# An antibody interface on an L7Ae-family ribosomal protein

A phenylalanine at the end of a helix is the most distinctive residue of this site, with a lysine and an arginine close by and a second helix alongside. The target is a ribosomal protein of the L7Ae/L30e/S12e/Gadd45 family from Oscillospiraceae, or possibly one domain of it, and the binder is an antibody Fv. All structures and binding effects described here are computed, and none is measured.

Target sequence: MANKLQGLLGFARRAGKLTFGTDAVLKDVAFGRALAVLLSTDASARTEKSVRRACEETKTPCLQTGLDKQRLGACIGRGDTAVAAITDASFAKRVIELCETAQQEDDGKYDHEISRT

Starting design: VH: DVQLQESGPSLVKPSQTLSLTCSVTGDSLSSLAWSWIRKFPGNRLEYMGYVFYDGSADYNPSLKSRISITRDTSKNQYYLDLNSVTTEDTATYYCANSALQYWGQGTLVTVSA VL: DIVLTQSPATLSVTPGNSVSLSCRASQSIGDFLHWYQQKSHESPRLLIKAATIRVSGIPSRFSGSGSGTDFTLSINSVETEDFGMYFCQQSKTDLLTFGGGTKLEIK

In silico complex, binder last:
Amino acid sequence: MANKLQGLLGFARRAGKLTFGTDAVLKDVAFGRALAVLLSTDASARTEKSVRRACEETKTPCLQTGLDKQRLGACIGRGDTAVAAITDASFAKRVIELCETAQQEDDGKYDHEISRT
Amino acid sequence: DVQLQESGPSLVKPSQTLSLTCSVTGDSLSSLAWSWIRKFPGNRLEYMGYVFYDGSADYNPSLKSRISITRDTSKNQYYLDLNSVTTEDTATYYCANSALQYWGQGTLVTVSA
Amino acid sequence: DIVLTQSPATLSVTPGNSVSLSCRASQSIGDFLHWYQQKSHESPRLLIKAATIRVSGIPSRFSGSGSGTDFTLSINSVETEDFGMYFCQQSKTDLLTFGGGTKLEIK
């Protein structure tokens, strides 16, 4: 799942459909250009709080990638990256599905083990 | 809920400065940007500019030399100053949040001698 | 500047009938087109964001379509409360612009 997400983010970046960096992402959120916002696992608490609040106020999907700053940056050809945004509807839909599927697979794995069915 | 309310004078003389306040109430708000928009007679809407969360601002180029948008986050207030007004600045003025989803009720400002 | 051209300027309709309102952008704006309703003496009300996404609380008779330069707001079975002004607005750039509006009035 992480490999599929990293590949998709790299493609979105090359297609000009990905914004990165906290200030640039927050501007895209402010003007309704951010269709999905992506957080690294090690974004500072201040950064994560600011980004999640902005997304809540604008009804913008805010997703935990499971990638640290180094990995998120690497997949888009940049240095450490705490926050990114997708600015295209098709890419956003795919990224949301990947992030939600990974969460469901983890929950389903634990649920199946507990239920033994 | 978020509520926005514009306040300020309803009549301003030509060559003076139009100064308006937007007061924001409701949930504790730290929005990314706050915007000013005006509606002219005849239903034309014009985006005037915004102030961003870091205090920086950007303006419609047509107003750039005479507009200032500022904030006081401790009061949850946002300000519009428009210098050197003429009768062509007569409009209903609105403040709005970053995505233009929440709007104030609007205040009519007439510029007349 | 990105110019948004709305047509028609006035649209007369009998309640119960359906209408479509047009907004055309002077250059591609992707999906960054939003629709507002403004009734007399009221503030603008966001109906549709990002061309197609109906805002929570907006009746399902409102729908948006289009991408790039050509956008449509559809109102299925117009109700008397729907009469008023409709504006499109683009957010492709930080200099936001609005269309000239379409007045929806009773026939």

Binder residues are marked HC (heavy chain) or LC (light chain), and unmarked residues belong to the target. Numbering runs sequentially along each chain and follows no antibody scheme. Each trial makes one edit to the incumbent, the best design so far, and is compared with it.

## Around Phe31 and Glu57

In trial 1, the HC tyrosine 50 to histidine variant shows no predicted gain or loss in binding. HC Tyr50, in CDR2, lies against Phe31, and the smaller histidine ring does the same. Elsewhere, HC Ser31 and HC Asn97 form hydrogen bonds to Glu57, while HC Phe52 shifts from Leu26 toward Ala30. Either ring appears to be an adequate partner for Phe31, and the starting design remains the incumbent.

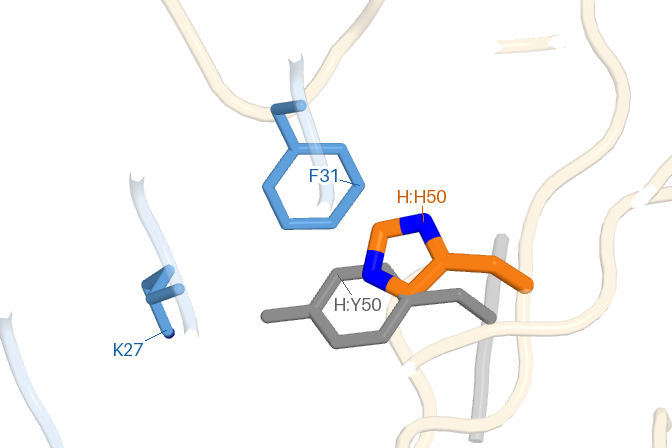
HC tyrosine 50 to histidine beside Lys27 and Phe31, with the old side chain in gray, the new one in orange and target residues in blue. Here and below, any dashes link polar atoms that lie close in one sampled model; some don't hold up in repeat predictions, and the text doesn't count them.

In trial 2, HC serine 28 to leucine renders the binder neither more nor less potent in the prediction. The backbone of this CDR1 serine hydrogen-bonds to Arg53, whereas the leucine rests against Glu57. HC Ser31 gains a hydrogen bond to Glu57, but LC Asp31 comes close to the similarly charged Asp88. These changes may offset one another, and the edit is not retained.

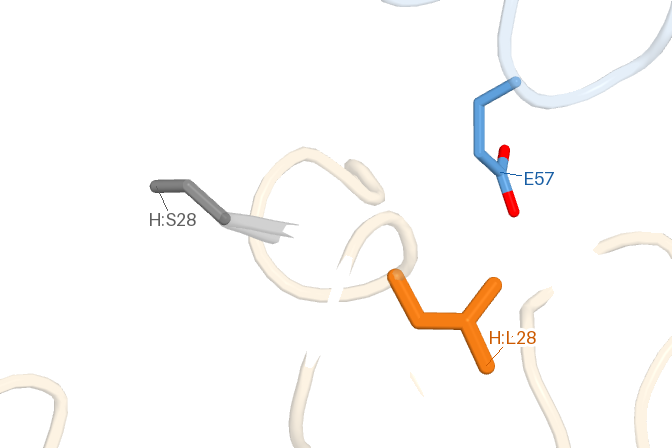
HC serine 28 to leucine near Glu57, with the old binder superimposed on the new pose.

The reading for trial 3, LC serine 91 to lysine, is probably no real difference in predicted affinity. LC Ser91, in CDR3, hydrogen-bonds to the backbone of Phe31 and uses its own backbone to bond with Arg33. Lysine keeps only the Arg33 bond, which suggests that the bond to Phe31 is dispensable. The serine stays.

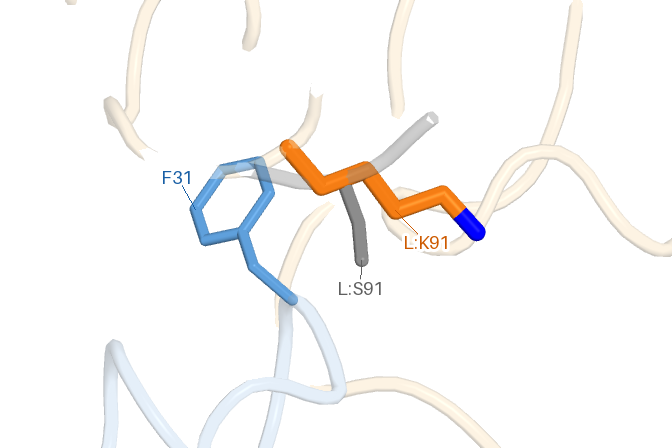
LC serine 91 to lysine, shown with Phe31.

For predicted binding, HC serine 98 to phenylalanine is inconsequential in trial 4. The serine, in CDR3, touches Ala30, and the ring extends this contact to Glu57 and Thr58. HC Asp54 meanwhile approaches Asp23, an unfavorable pairing of like charges. There is evidently room for a large neutral side chain, but the added contact brings no net benefit and is not carried forward.

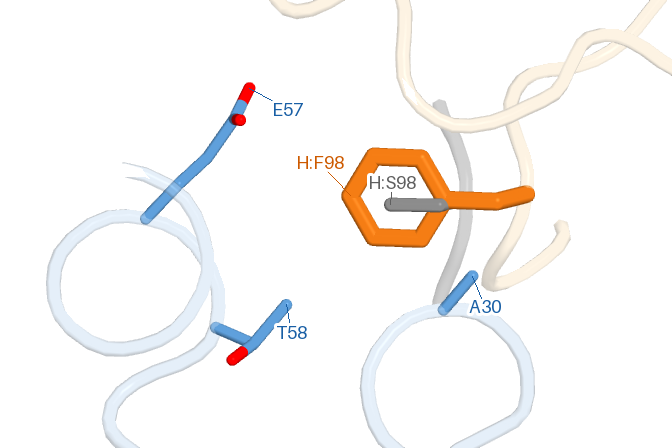
HC serine 98 to phenylalanine among Ala30, Glu57 and Thr58.

As for HC leucine 29 to phenylalanine, in trial 5, the binder is expected to bind about as well as before. This CDR1 leucine only grazes Arg53 and Glu57, while phenylalanine settles against Glu57. LC Ala50 gains contact with Leu35, HC Phe52 loses Leu26, and LC Asp31 again nears Asp88. A ring probably has little to gain from such a charged surface, and the incumbent is unchanged.

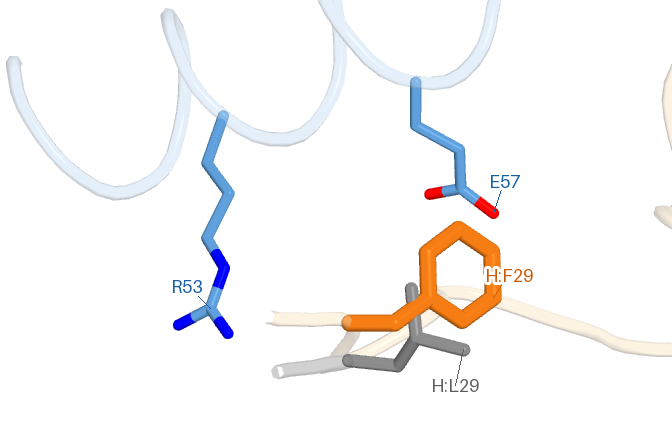
HC leucine 29 to phenylalanine beside Arg53 and Glu57.

## Contacts near Arg33 and Thr58

In trial 6, the LC aspartate 94 to tyrosine variant is predicted to bind no better and no worse. LC Asp94, in CDR3, forms salt bridges with Lys27 and Arg33 and touches Phe31, whereas tyrosine makes no lasting contact with the target. HC Ser31, HC Ser98 and HC Gln101 all gain hydrogen bonds to Glu57. Either these compensate, or the salt bridges are worth little, as is common where water competes for the charges. The edit is set aside.

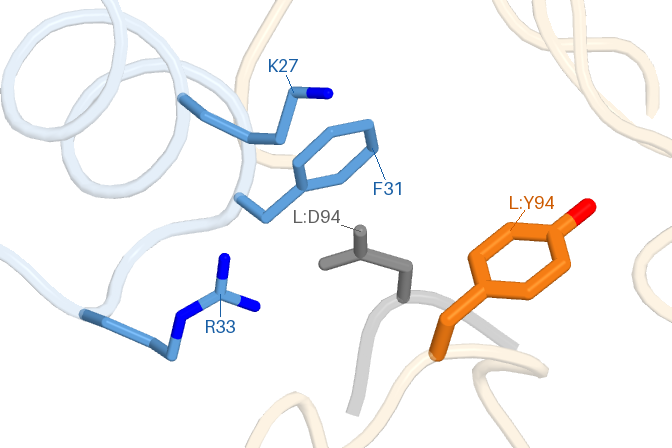
LC aspartate 94 to tyrosine with Lys27, Phe31 and Arg33.

In trial 7, HC serine 98 to arginine renders the binder less potent in the prediction. Arginine keeps the contact with Ala30 and reaches Phe31, but brings its positive charge close to Arg33. Despite some new contacts elsewhere, HC Leu32 loses Val29, HC Phe52 loses Leu26, and HC Tyr53 loses its hydrogen bond to Asp23. Since phenylalanine is tolerated here, charge or reach is a likelier cause than bulk alone. The serine is kept.

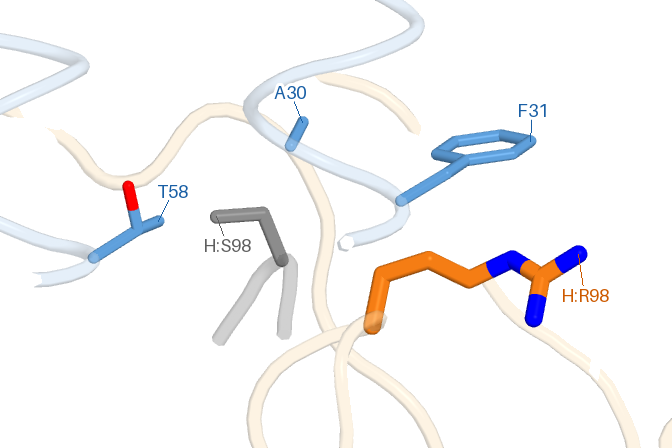
HC serine 98 to arginine with Ala30, Phe31 and Thr58.

The reading for trial 8, LC aspartate 94 to asparagine, is a probable gain in predicted affinity. Asparagine gives up the salt bridges to Lys27 and Arg33, but still touches Phe31 and hydrogen-bonds to Arg33. The bond from HC Tyr53 to Asp23 is lost. A neutral amide may be cheaper to strip of water than a carboxylate, and unlike tyrosine it preserves the local contacts. This design becomes the incumbent.

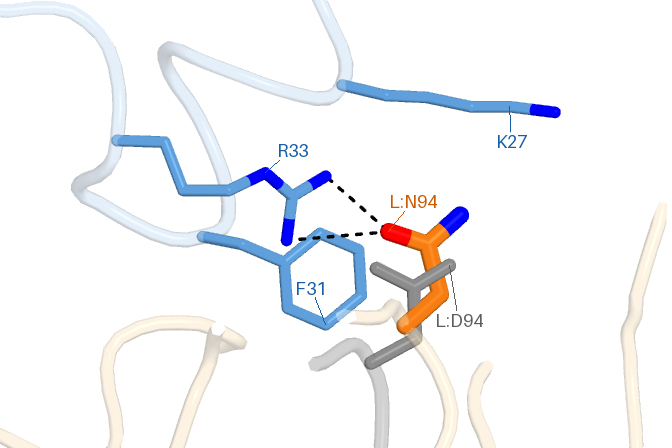
LC aspartate 94 to asparagine with Lys27, Phe31 and Arg33.

For predicted binding, HC glutamine 101 to leucine is beneficial in trial 9. The glutamine, in CDR3, has no consistent target contact, whereas leucine lies against Thr58 and Lys59. The threonine methyl group and the aliphatic stem of the lysine plausibly offer it a small nonpolar surface. HC Ala99 also reaches Thr58 and HC Phe52 reaches Ala30, although LC Asp31 moves close to Asp88. The leucine joins LC Asn94 in the incumbent.

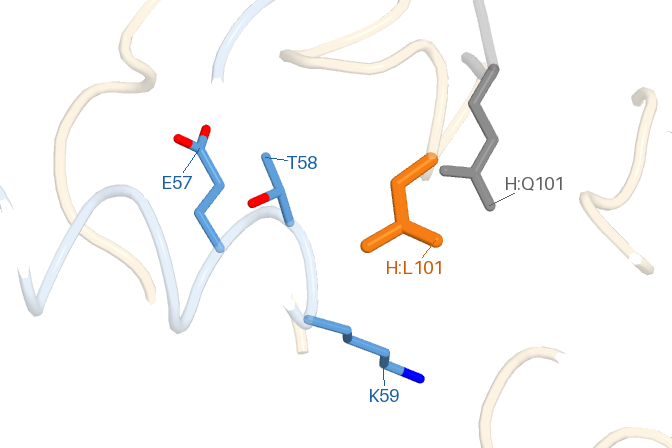
HC glutamine 101 to leucine beside Glu57, Thr58 and Lys59.

## The helical faces and the backbone from Ala30 to Arg33

As for HC leucine 29 to tryptophan, in trial 10, the binder ends up with about the same predicted binding. In the incumbent the leucine rests on Arg53, and tryptophan exchanges this for contact with Glu57. As with phenylalanine, a larger ring finds Glu57 without improving the design, so the leucine remains.

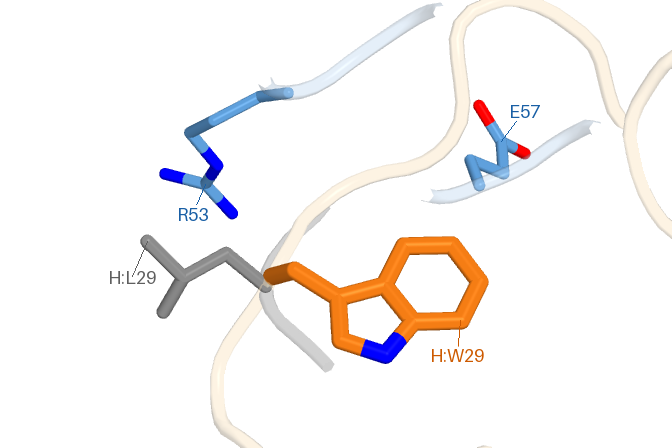
HC leucine 29 to tryptophan beside Arg53 and Glu57.

In trial 11, the LC serine 91 to threonine variant is predicted to bind less well and is dropped. Threonine keeps the backbone bond to Arg33, but presses against Phe31 in place of hydrogen-bonding to its backbone. The missing bond is an insufficient explanation, because lysine also loses it, without penalty, in the starting design. Branching so near the main chain may suit this space poorly, though the contacts do not establish that.

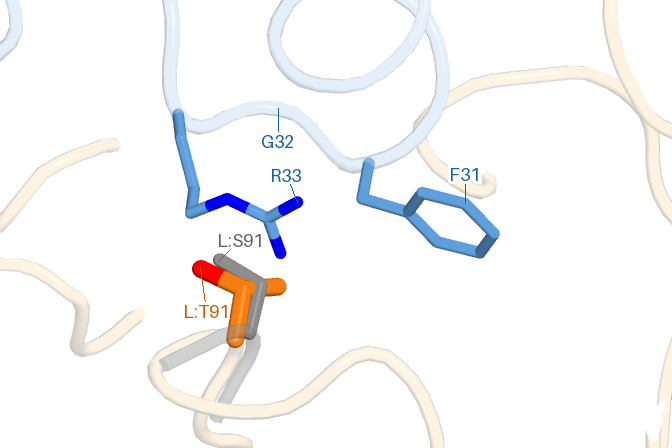
LC serine 91 to threonine alongside Phe31, Gly32 and Arg33.

In trial 12, HC phenylalanine 52 to valine leaves the modelled potency essentially unchanged. The CDR2 phenylalanine covers Lys27 and Ala30, while the shorter valine makes no persistent contact. The bond from LC Ser91 to the Phe31 backbone also disappears. The ring therefore seems to contribute less than its contacts suggest, but with nothing gained the incumbent keeps it.

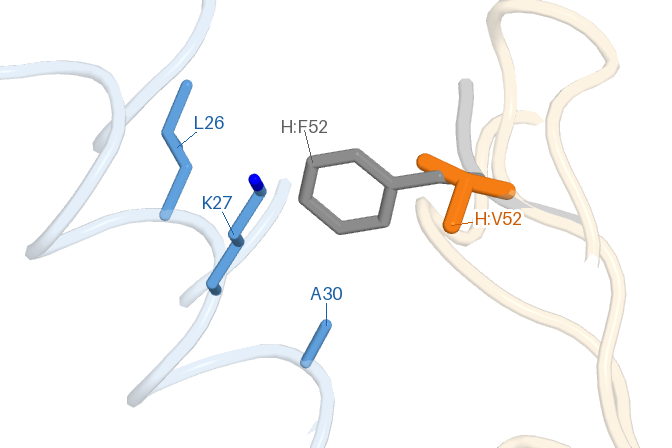
HC phenylalanine 52 to valine facing Leu26, Lys27 and Ala30.

The reading for trial 13, HC alanine 99 to proline, is a large loss in predicted affinity. HC Ala99, in CDR3, makes a backbone-to-backbone hydrogen bond with Ala30 and touches Thr58. Proline touches Gly32 and Thr58, and HC Ser30 gains contact with Arg53, but the backbone bond is gone. Carbonyls at the end of a helix lack partners within it, and proline has no amide hydrogen to offer one. Loss of this bond is the likely cause, and the edit is rejected.

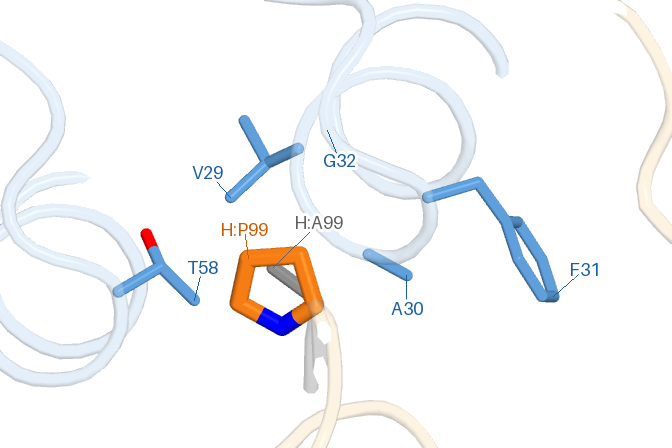
HC alanine 99 to proline with Val29, Ala30, Phe31, Gly32 and Thr58.

## The Asp88 edge and HC CDR3

For predicted binding, LC aspartate 31 to threonine is beneficial in trial 14. This CDR1 aspartate hydrogen-bonds to the backbone of Ala89 but sits close to Asp88, whereas threonine merely brushes Thr87. Hydrogen bonds from LC Lys49 to the Lys59 backbone and from LC Ser91 to the Phe31 backbone are also lost. Improvement despite these losses suggests that relief of charge repulsion is what matters. The threonine enters the incumbent.

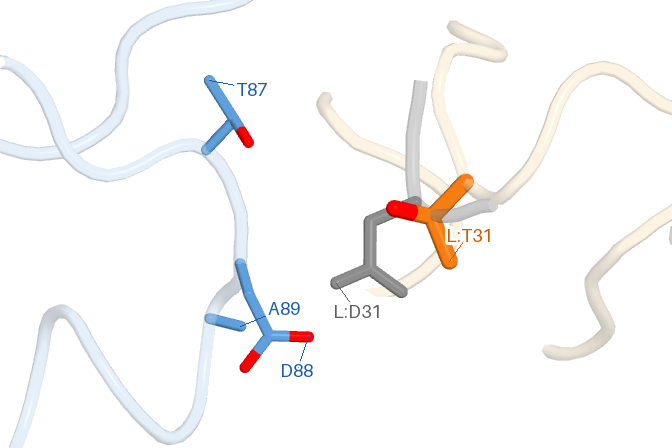
LC aspartate 31 to threonine near Thr87, Asp88 and Ala89.

As for HC serine 98 to arginine, repeated on this incumbent in trial 15, the binder is predicted to bind far worse. The serine now hydrogen-bonds to Glu57 as well as touching Ala30. Arginine leaves Ala30, lies along Glu57 and bonds to its backbone, while HC Leu32 loses its own backbone bond to Glu57. Arginine is not close to Arg33 here, so that repulsion cannot explain both trials. In each, however, HC Leu32 loses a contact, suggesting that the long, charged side chain unsettles its neighbors. The edit is again discarded.

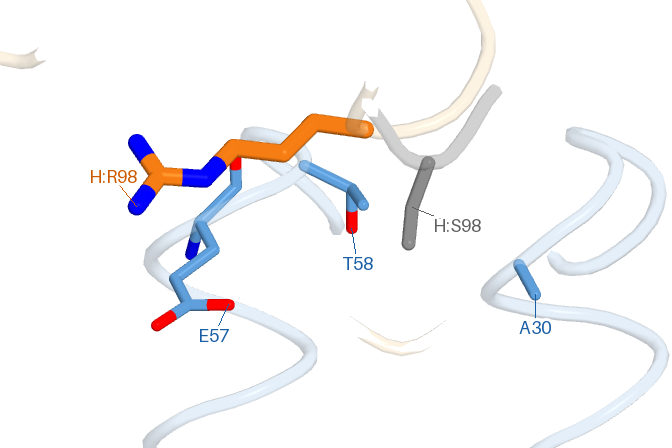
HC serine 98 to arginine with Ala30, Glu57 and Thr58.

In trial 16, the HC alanine 99 to threonine variant shows a large drop in predicted binding and is not kept. The backbone bond to Ala30 is lost, and threonine only skims Ala30, Phe31 and Gly32. HC Ser98 gains a bond to the Ala30 backbone, but HC Leu32, HC Ala33 and HC Phe52 lose contacts with Glu57, Phe31 and Ala30, respectively. Threonine does have an amide hydrogen, so its branched side chain probably prevents the close approach that the bond requires.

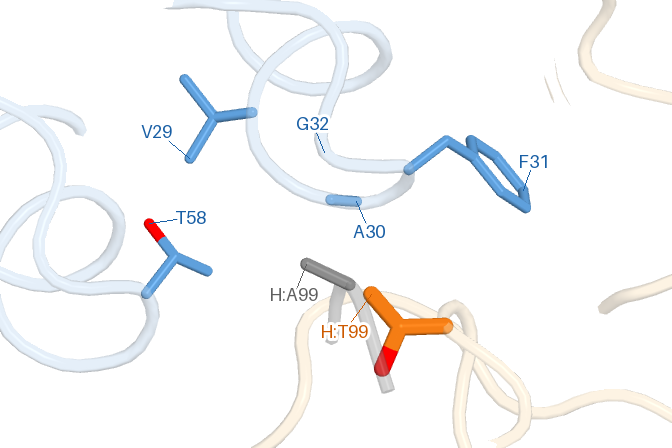
HC alanine 99 to threonine with Val29, Ala30, Phe31, Gly32 and Thr58.

## The assembled interface

The best design is the incumbent from trial 14, which combines LC aspartate 94 to asparagine, HC glutamine 101 to leucine and LC aspartate 31 to threonine. It is predicted to bind far better than the starting design, and its interface is modelled with confidence.

Final design: VH: DVQLQESGPSLVKPSQTLSLTCSVTGDSLSSLAWSWIRKFPGNRLEYMGYVFYDGSADYNPSLKSRISITRDTSKNQYYLDLNSVTTEDTATYYCANSALLYWGQGTLVTVSA VL: DIVLTQSPATLSVTPGNSVSLSCRASQSIGTFLHWYQQKSHESPRLLIKAATIRVSGIPSRFSGSGSGTDFTLSINSVETEDFGMYFCQQSKTNLLTFGGGTKLEIK

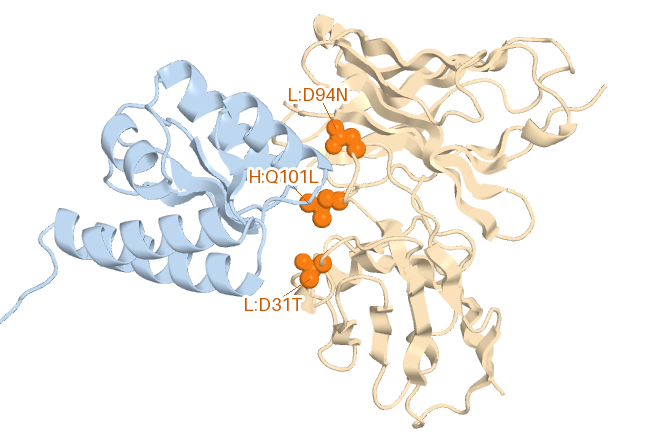
The final complex, with the target in pale blue, the binder in pale orange and the side chains that differ from the start as orange spheres.

The predictions favor a binder that fits closely over the helix end at Ala30 and Phe31. The clearest requirement is a small residue at HC position 99 whose backbone can bond to Ala30: alanine serves, whereas proline and threonine are very costly. Around it, HC Leu32 covers Leu26, Val29, Ala30 and Ala54, HC Ala33 and HC Tyr50 meet Phe31, and LC Phe32 lies on Arg33 and Thr87. Of these surrounding positions only HC 50 is varied, and it also accepts histidine.

Toward the edges, the predictions favor neutral side chains: an amide at LC position 94 for Phe31 and Arg33, a leucine at HC position 101 for Thr58 and Lys59, and an uncharged residue at LC position 31 beside Asp88. Serine suits both HC position 98, where arginine should be avoided, and LC position 91, where threonine should be avoided. Added hydrophobic bulk at HC positions 28, 29 and 98 brings no predicted advantage.